# Side chain by side chain: a minibinder for 4-hydroxybenzoyl-CoA thioesterase

The target is 4-hydroxybenzoyl-CoA thioesterase from Burkholderiales: MNQETVYRIDVQFGDCDPAGIVFFPNFSRWMDAASHDYFIQRGLPPWREMPMLPHCVGAPLLEIHTRFHTSATYGERLTAYTCIDEWKGKVFIQRHRIMRGDTLICEGRETRALCVKQSDGRLKAVVVPEFIRAACDGAASLAPSERSLS

The starting design is a 67-residue minibinder: GKKRVLVWEVTVFDMALIAFFDEDERKELLKIVLSDVPFLKEEVEEALREATTVIYKSAKWREVEEQ

Predicted structure:
Amino acid sequence: MNQETVYRIDVQFGDCDPAGIVFFPNFSRWMDAASHDYFIQRGLPPWREMPMLPHCVGAPLLEIHTRFHTSATYGERLTAYTCIDEWKGKVFIQRHRIMRGDTLICEGRETRALCVKQSDGRLKAVVVPEFIRAACDGAASLAPSERSLS
Amino acid sequence: GKKRVLVWEVTVFDMALIAFFDEDERKELLKIVLSDVPFLKEEVEEALREATTVIYKSAKWREVEEQ
Repeated sequence: MNQETVYRIDVQFGDCDPAGIVFFPNFSRWMDAASHDYFIQRGLPPWREMPMLPHCVGAPLLEIHTRFHTSATYGERLTAYTCIDEWKGKVFIQRHRIMRGDTLICEGRETRALCVKQSDGRLKAVVVPEFIRAACDGAASLAPSERSLS
Repeated sequence: GKKRVLVWEVTVFDMALIAFFDEDERKELLKIVLSDVPFLKEEVEEALREATTVIYKSAKWREVEEQ
């Protein structure tokens, strides 16, 4: 089982449109922060400071699908719950749900590629190393794997 | 009972990242990207061909349980 991490969000006046409703791209910004924070909470160093994966530049977003259920406004406190849904070789799927108490505000599903910088300066996707998967998965890492990019 | 609410959805594809993969990996990558949004096949294929970003927006009615 891949445990969720918690990322807290204090909605600011500047996060909202003139009607007082969160301007929707800010949910993506918060999900991106939650994505990075997930790996930090699992005890991994920042992507660019990872000795066991030299020249890692990060895990850029290939695709995100976001569903918006309920609006939010400034002054509200939201919580993003994030987990790894699947490992697929060079890519992985993260899921986010942003809650206000028990109310679902929005949810997202992201596909990201783990990338390193090659000696010629070009970026290349690499298979996610086991030490990263193990840090994230705990007991759930024993589940059968699916076909993935390798 | 159940009631219907309007759920708003946004999907973003950034296929410029395809350059980070070997050429023989494109079919599997396409399958992975489309696993959640199979109805966007043409848009995703266009994005792959152009190596570009696509933003798709839709609104869908969904059933929820009444409180």

The site centers on an exposed strand of the target, running from Leu62 to Phe68. The binder's first strand pairs with it through backbone hydrogen bonds, while two binder helices and the loop between them reach toward the target's Lys90, Arg109 and the stretch from Leu123 to Ala125.

All structures and binding outcomes here are computed, and none comes from an assay. Each step makes one or more substitutions in the parent sequence, meaning the best binder so far.

## 1. Glu9Ile/Val10Tyr/Ser35Asp

On the binder's first strand, Glu9 hydrogen-bonds to target His65 and forms a salt bridge with Arg67, while Val10 rests against target Phe24 and Phe68. Ser35, in the second helix, only grazes target Arg109.

Modeling suggests that, with these substitutions, the binder loses much of its affinity for the target. No reliable bound structure emerges. Removing the salt bridge could contribute, but the three effects cannot be separated.

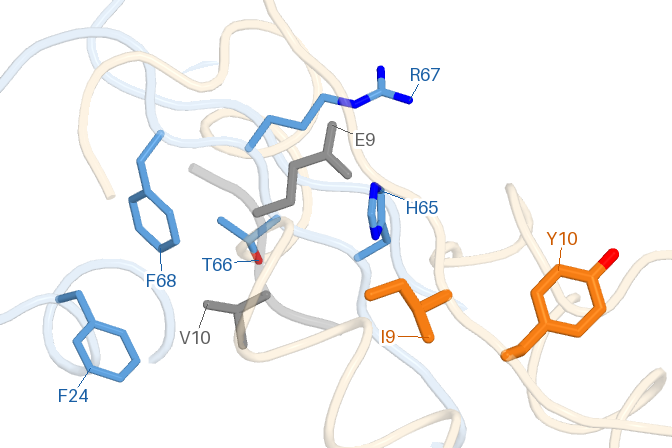
Val10Tyr and Glu9Ile overlaid on the parent's pose near target Phe24, His65, Arg67 and Phe68, with old side chains in gray, new ones in orange and target residues in blue. These views use one predicted model apiece and draw its polar contacts as dashes; the text counts only contacts that most of the models share.

## 2. Thr11His/Asp22Trp/Ser35Asp

Binder Thr11 hydrogen-bonds to target His65, the loop residue Asp22 pairs with target Lys90 and Lys124, and Ser35 sits at the rim of the interface.

Against the parent sequence, predicted binding is far weaker. The variant cannot be placed with confidence. Tryptophan has no charge to offer the lysines, which is one plausible cost among several.

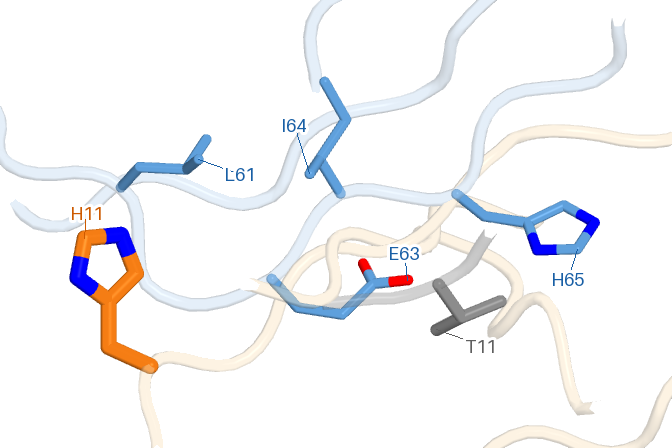
Thr11His overlaid on the parent's pose, beside target Glu63, Ile64 and His65.

## 3. Glu25Trp

Glu25, in the binder's second helix, lies against target Lys90 and forms a salt bridge with it.

Bearing Glu25Trp, the binder is predicted to bind less strongly. Its new contacts are uncertain, but a bulky neutral ring is probably a poor replacement for an acid beside lysine.

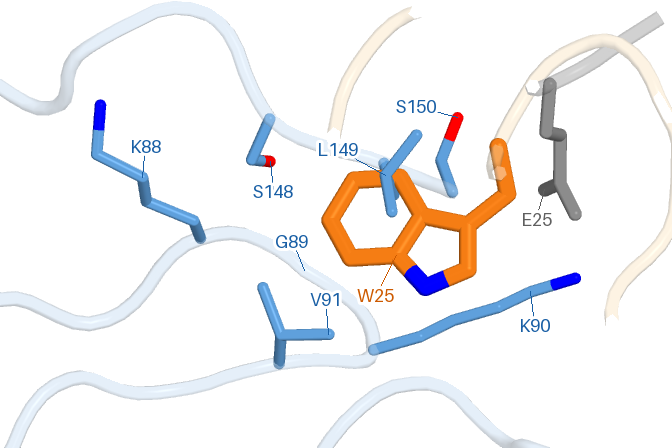
Glu25Trp overlaid on the parent's pose, near target Lys88, Lys90 and Val91.

## 4. Glu25Lys

The same binder glutamate, the partner of target Lys90, now becomes lysine.

According to the prediction, this variant binds far worse than the parent sequence. There is no dependable pose to inspect. Still, reversing the charge costs more than the neutral tryptophan does, as would be expected if attraction to Lys90 turns into repulsion.

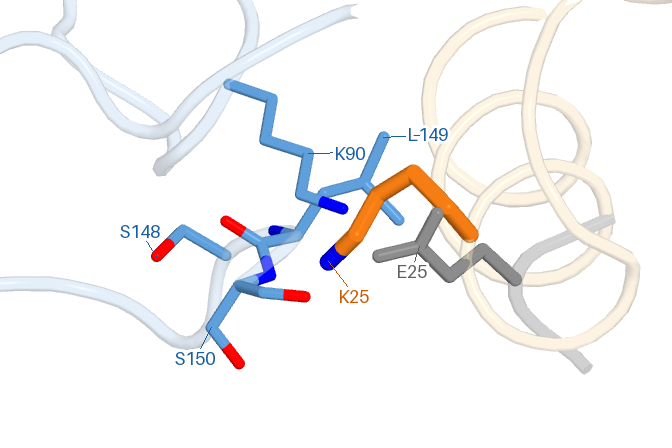
Glu25Lys overlaid on the parent's pose, near target Lys90 and Ser148 to Ser150.

## 5. Glu9Asp/Val33Ala/Arg62Lys

Binder Glu9 pairs with target Arg67, and Val33 nestles against target Leu62 and Glu63. Arg62, on the binder's second strand, holds its positive charge close to that same target arginine.

Relative to the parent sequence, these substitutions make a poorer binder in the model. The bound geometry is unresolved. Every charge is preserved and every side chain shortened, so lost reach or packing may be responsible.

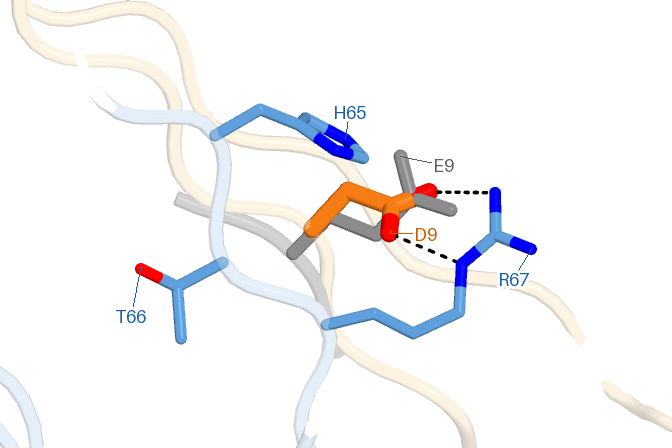
Glu9Asp beside target His65, Thr66 and Arg67.

## 6. Ser35Trp

Binder Ser35, which makes only glancing contact with target Arg109, is changed alone.

In predicted binding, the advantage goes to the parent sequence by a wide margin. The variant has no trustworthy pose, and serine's slight contact does not explain so large a loss. There may simply be too little room for tryptophan.

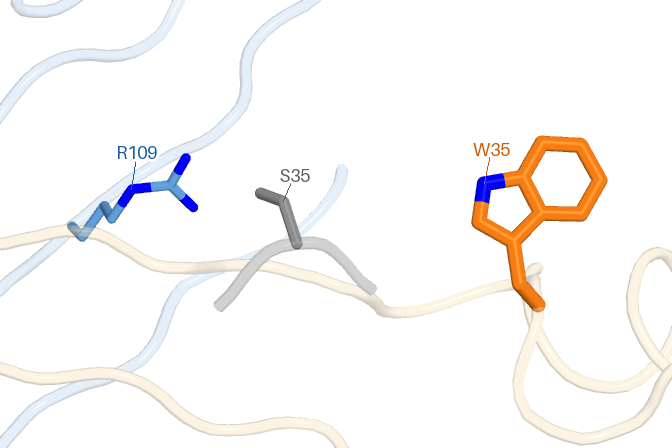
Ser35Trp overlaid on the parent's pose, next to target Arg109.

## 7. Val10Leu/Leu17Ile/Ser35Tyr

Binder Val10 touches target Phe24 and Phe68, and Leu17, in the first helix, covers target Pro60 and Leu62. The third substitution again replaces the peripheral Ser35.

Modeling suggests that the binder loses a great deal of affinity, and it gives no clear placement on the target. A large ring at position 35 may be unwelcome, as in step 6, though either reshaped hydrophobic side chain could also matter.

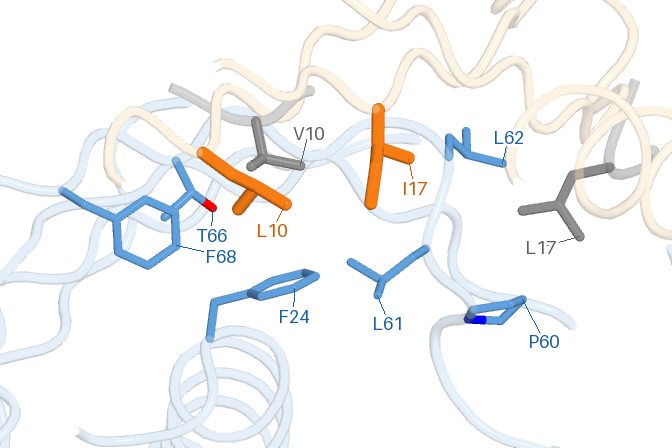
Val10Leu and Leu17Ile with target Phe24, Pro60, Leu62 and Phe68.

## 8. Trp8Pro/Phe20Gln/Arg62Glu

Binder Trp8 leans on target Phe24 and Phe68, while Phe20 contacts target Cys115 and Leu123 to Ala125. Binder Arg62 sits near the like charge of target Arg67.

Against the parent sequence, predicted binding is far stronger, and this variant becomes the new parent.

Glu62 now forms a salt bridge with target Arg67. Pro8 keeps the backbone hydrogen bond to target Phe68, and Gln20 bonds to the backbone of target Leu123 instead of Ala125. Binder Phe21 shifts away from target Lys90, Val91 and Ala113 onto Cys115, Leu123 and Lys124. Replacing repulsion with attraction is an appealing explanation, but no single substitution can take the credit.

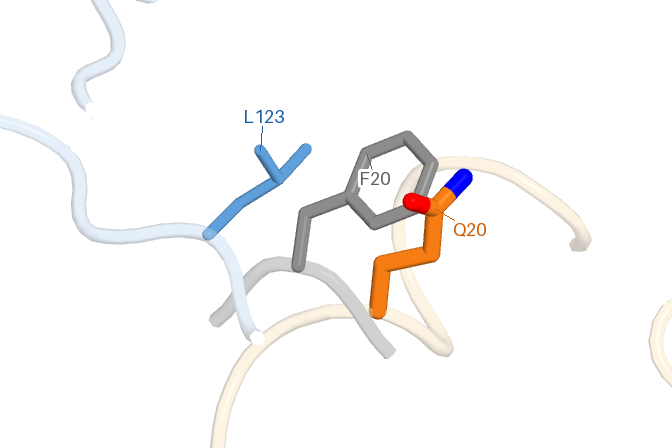
Phe20Gln beside target Leu123, with the earlier binder overlaid on the variant's pose.

## 9. Glu9His

In the new parent, Glu9 lies against target His65 and Arg67, forming a salt bridge with the latter.

Bearing Glu9His, the binder is expected to bind less strongly. Histidine touches both residues and hydrogen-bonds to His65, but the salt bridge is gone. Negative charge appears to matter here beyond filling the space.

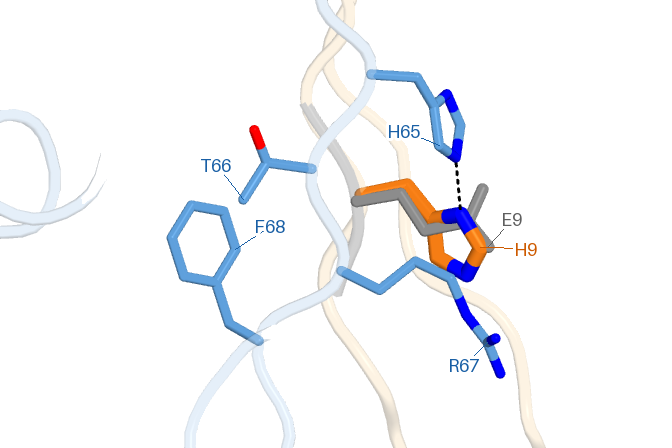
Glu9His alongside target His65 to Phe68.

## 10. Glu25Asp

Binder Glu25 now pairs with target Lys90, touches Lys124 and Ala125, and hydrogen-bonds to the Ala125 backbone. Aspartate is one methylene shorter.

According to the prediction, the Glu25Asp variant binds far better than the parent sequence, and it is carried forward.

Asp25 keeps those contacts and adds a salt bridge to target Lys124. Binder Asp22 also gains a salt bridge to Lys124 and a backbone hydrogen bond with target Leu123. Farther away, binder Thr11 meets target His65, while Val33 leaves target Leu62 and Glu63. The shorter acid probably lets the neighboring loop settle closer to the target.

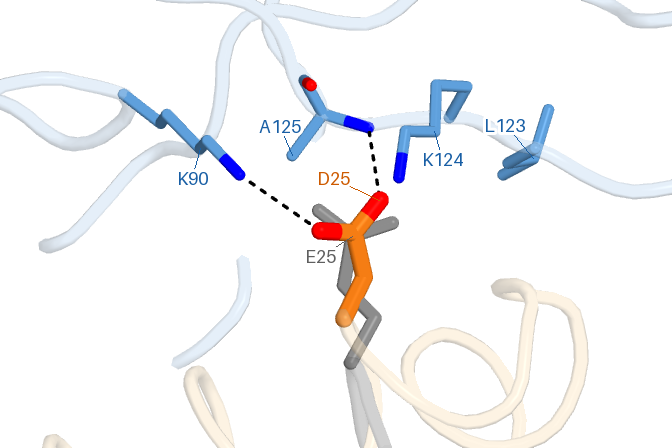
Glu25Asp among target Lys90, Leu123, Lys124 and Ala125.

## 11. Thr11Trp/Gln20Val/Asp36Tyr

Binder Thr11 touches target Glu63 and His65, and Gln20 engages target Leu123. Asp36, in the second helix, forms a salt bridge with target Arg109 but also lies close to the negative Glu63.

Relative to the parent sequence, this combination makes a poorer predicted binder. Trp11 touches only His65, and Val20 preserves the Leu123 contacts. Tyr36 rests on target Ile93 and Arg109, and binder Leu29 and Val33 gain packing. These additions may not repay the lost salt bridge, although its role is not isolated.

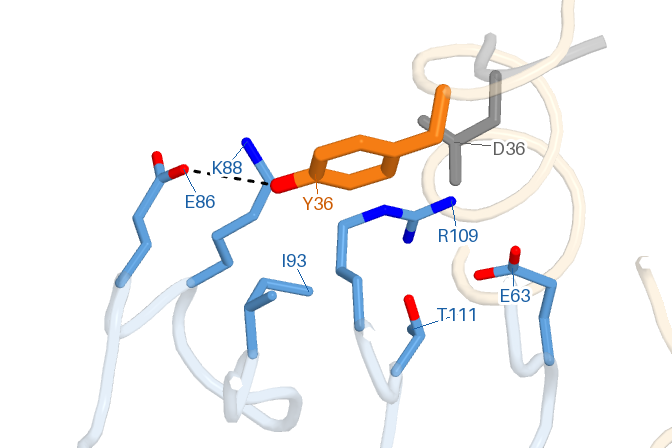
Asp36Tyr with target Glu63, Ile93, Arg109 and their neighbors.

## 12. Val7Ser/Val10Tyr/Asp25Gln

Binder Val7 contacts target Arg67 and His69. Val10 touches target Phe68 and pairs with the Thr66 backbone, while Asp25 bridges target Lys90 and Lys124.

In computed binding, the parent sequence has a large advantage. Ser7 loses His69, Tyr10 gains target Phe24, and Gln25 holds on to target Ala125 but forms neither salt bridge. Binder Gln20 and Asp22 also lose their backbone bonds to target Leu123. Neutralizing position 25 is a likely contributor, consistent with step 3.

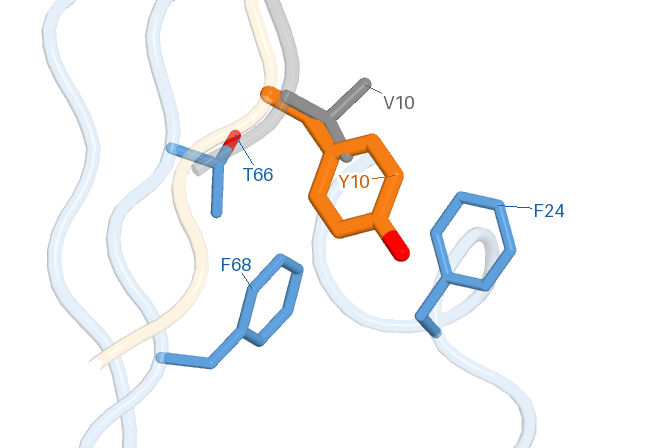
Val10Tyr near target Phe24, Thr66 and Phe68.

## 13. Ala19Asp

Ala19, in the binder's first helix, scarcely reaches target Arg122.

Modeling suggests that, upon Ala19Asp, the binder's affinity falls sharply. The new residue hydrogen-bonds through its backbone to Arg122, so the contacts do not explain the loss. One possibility is that aspartate, a poorer helix former than alanine, unsettles the local structure.

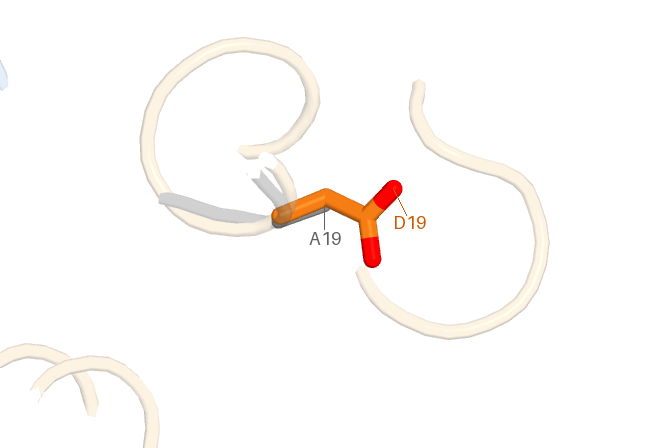
Ala19Asp, with no target residue close enough to be drawn.

## 14. Val7Ile/Val10Ser/Asp25Glu

Binder Val7 sits against target Arg67 and His69, Val10 against target Phe68, and Asp25 between target Lys90 and Lys124.

Against the parent sequence, modeled binding is much weaker. Ile7 and Ser10 keep their predecessors' contacts. Glu25, however, loses the salt bridge to Lys124, and binder Asp22 loses its links to target Leu123 and Lys124. This largely reverses step 10, suggesting again that the acid's length matters, though the strand substitutions may add to the cost.

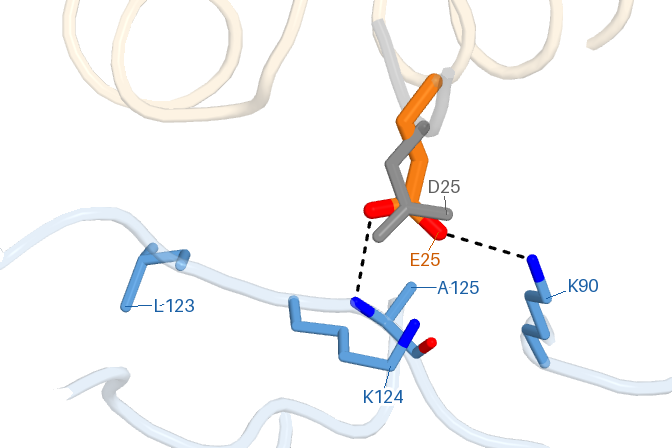
Asp25Glu among target Lys90, Leu123, Lys124 and Ala125.

## 15. Pro8Leu/Glu9Gln/Thr11Trp

Binder Pro8 pairs with the backbone of target Phe68. Glu9 hydrogen-bonds to target His65 and forms its salt bridge with Arg67, while Thr11 touches target Glu63 and His65.

Bearing these substitutions, the binder is predicted to bind less strongly. Leu8 adds packing against Phe68, and Trp11 loses Glu63. Gln9 hydrogen-bonds to both His65 and Arg67, but a neutral amide may be an incomplete substitute for the charge. The other two changes could share the blame.

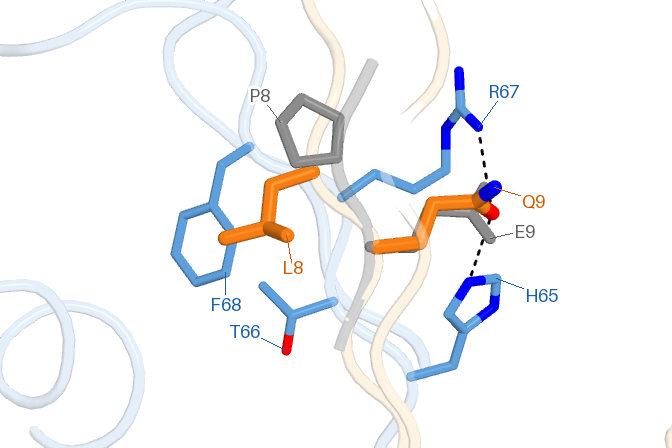
Glu9Gln and Pro8Leu alongside target His65 to Phe68.

## 16. Glu9Asn

Binder Glu9, in contact with target His65 and Arg67, now becomes a shorter, neutral amide.

According to the prediction, this variant binds worse than the parent sequence. Asn9 keeps the hydrogen bond to His65 but no longer reaches Arg67. Together with the other variants at position 9, this suggests that both charge and length count.

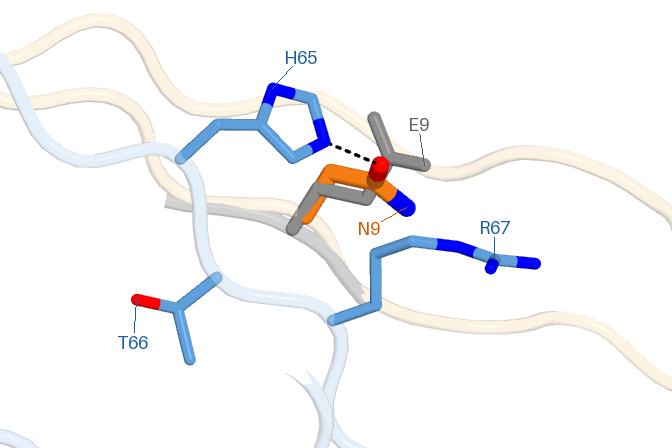
Glu9Asn beside target His65, Thr66 and Arg67.

## 17. Phe21Tyr

Phe21, in the binder's loop, lies on target Cys115, Leu123, Lys124 and Ala125.

Relative to the parent sequence, Phe21Tyr makes a roughly equivalent binder in the model, and the parent is kept. Tyrosine touches the same residues, so the ring probably does the work and the hydroxyl adds little.

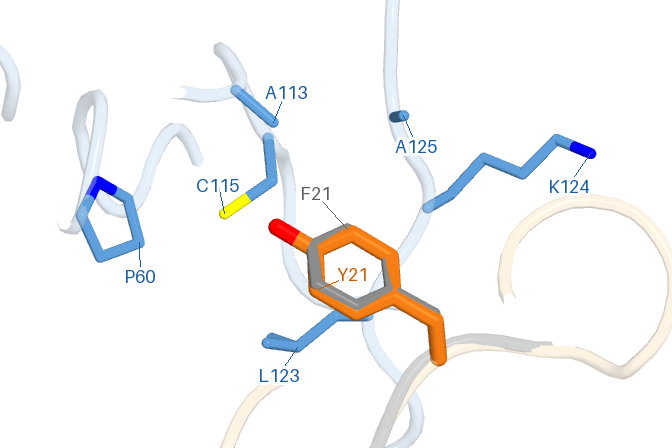
Phe21Tyr with target Cys115, Leu123 to Ala125 and their neighbors.

## The resulting design

The best design is the one from step 10. It carries Trp8Pro/Phe20Gln/Glu25Asp/Arg62Glu, has a confidently modeled interface, and is predicted to bind far better than the starting design.

Its sequence is: GKKRVLVPEVTVFDMALIAQFDEDDRKELLKIVLSDVPFLKEEVEEALREATTVIYKSAKWEEVEEQ

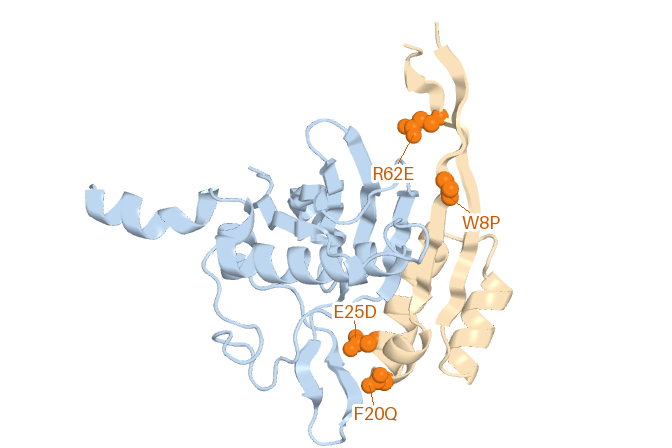
The whole final complex, with the target in pale blue, the binder in pale orange and side chains that differ from the start as orange spheres.

## What this target wants from a binder

The predictions favor a binder strand whose positions 8, 10, 12 and 14 make backbone hydrogen bonds with target Phe68, Thr66, Ile64 and Leu62. Hydrophobic side chains support it, with binder Leu17, Ile18 and Leu29 gathered around target Leu62, and Ile32 on target Val91. At binder position 21, either phenylalanine or tyrosine suits the patch around target Cys115 and Leu123.

They also favor acids of suitable length opposite the target's basic residues. The clearest cases are aspartate at binder position 25, facing target Lys90 and Lys124, and glutamate at position 9, facing target Arg67. Binder Asp22, Asp36 and Glu62 form salt bridges too, though none is tested alone.

The predictions argue against removing the charge at binder positions 9 or 25, lengthening or reversing the acid at 25, placing a bulky ring at 35, and putting aspartate at 19. Those last two positions hardly touch the target in the models, so a residue at the rim is not necessarily free to change.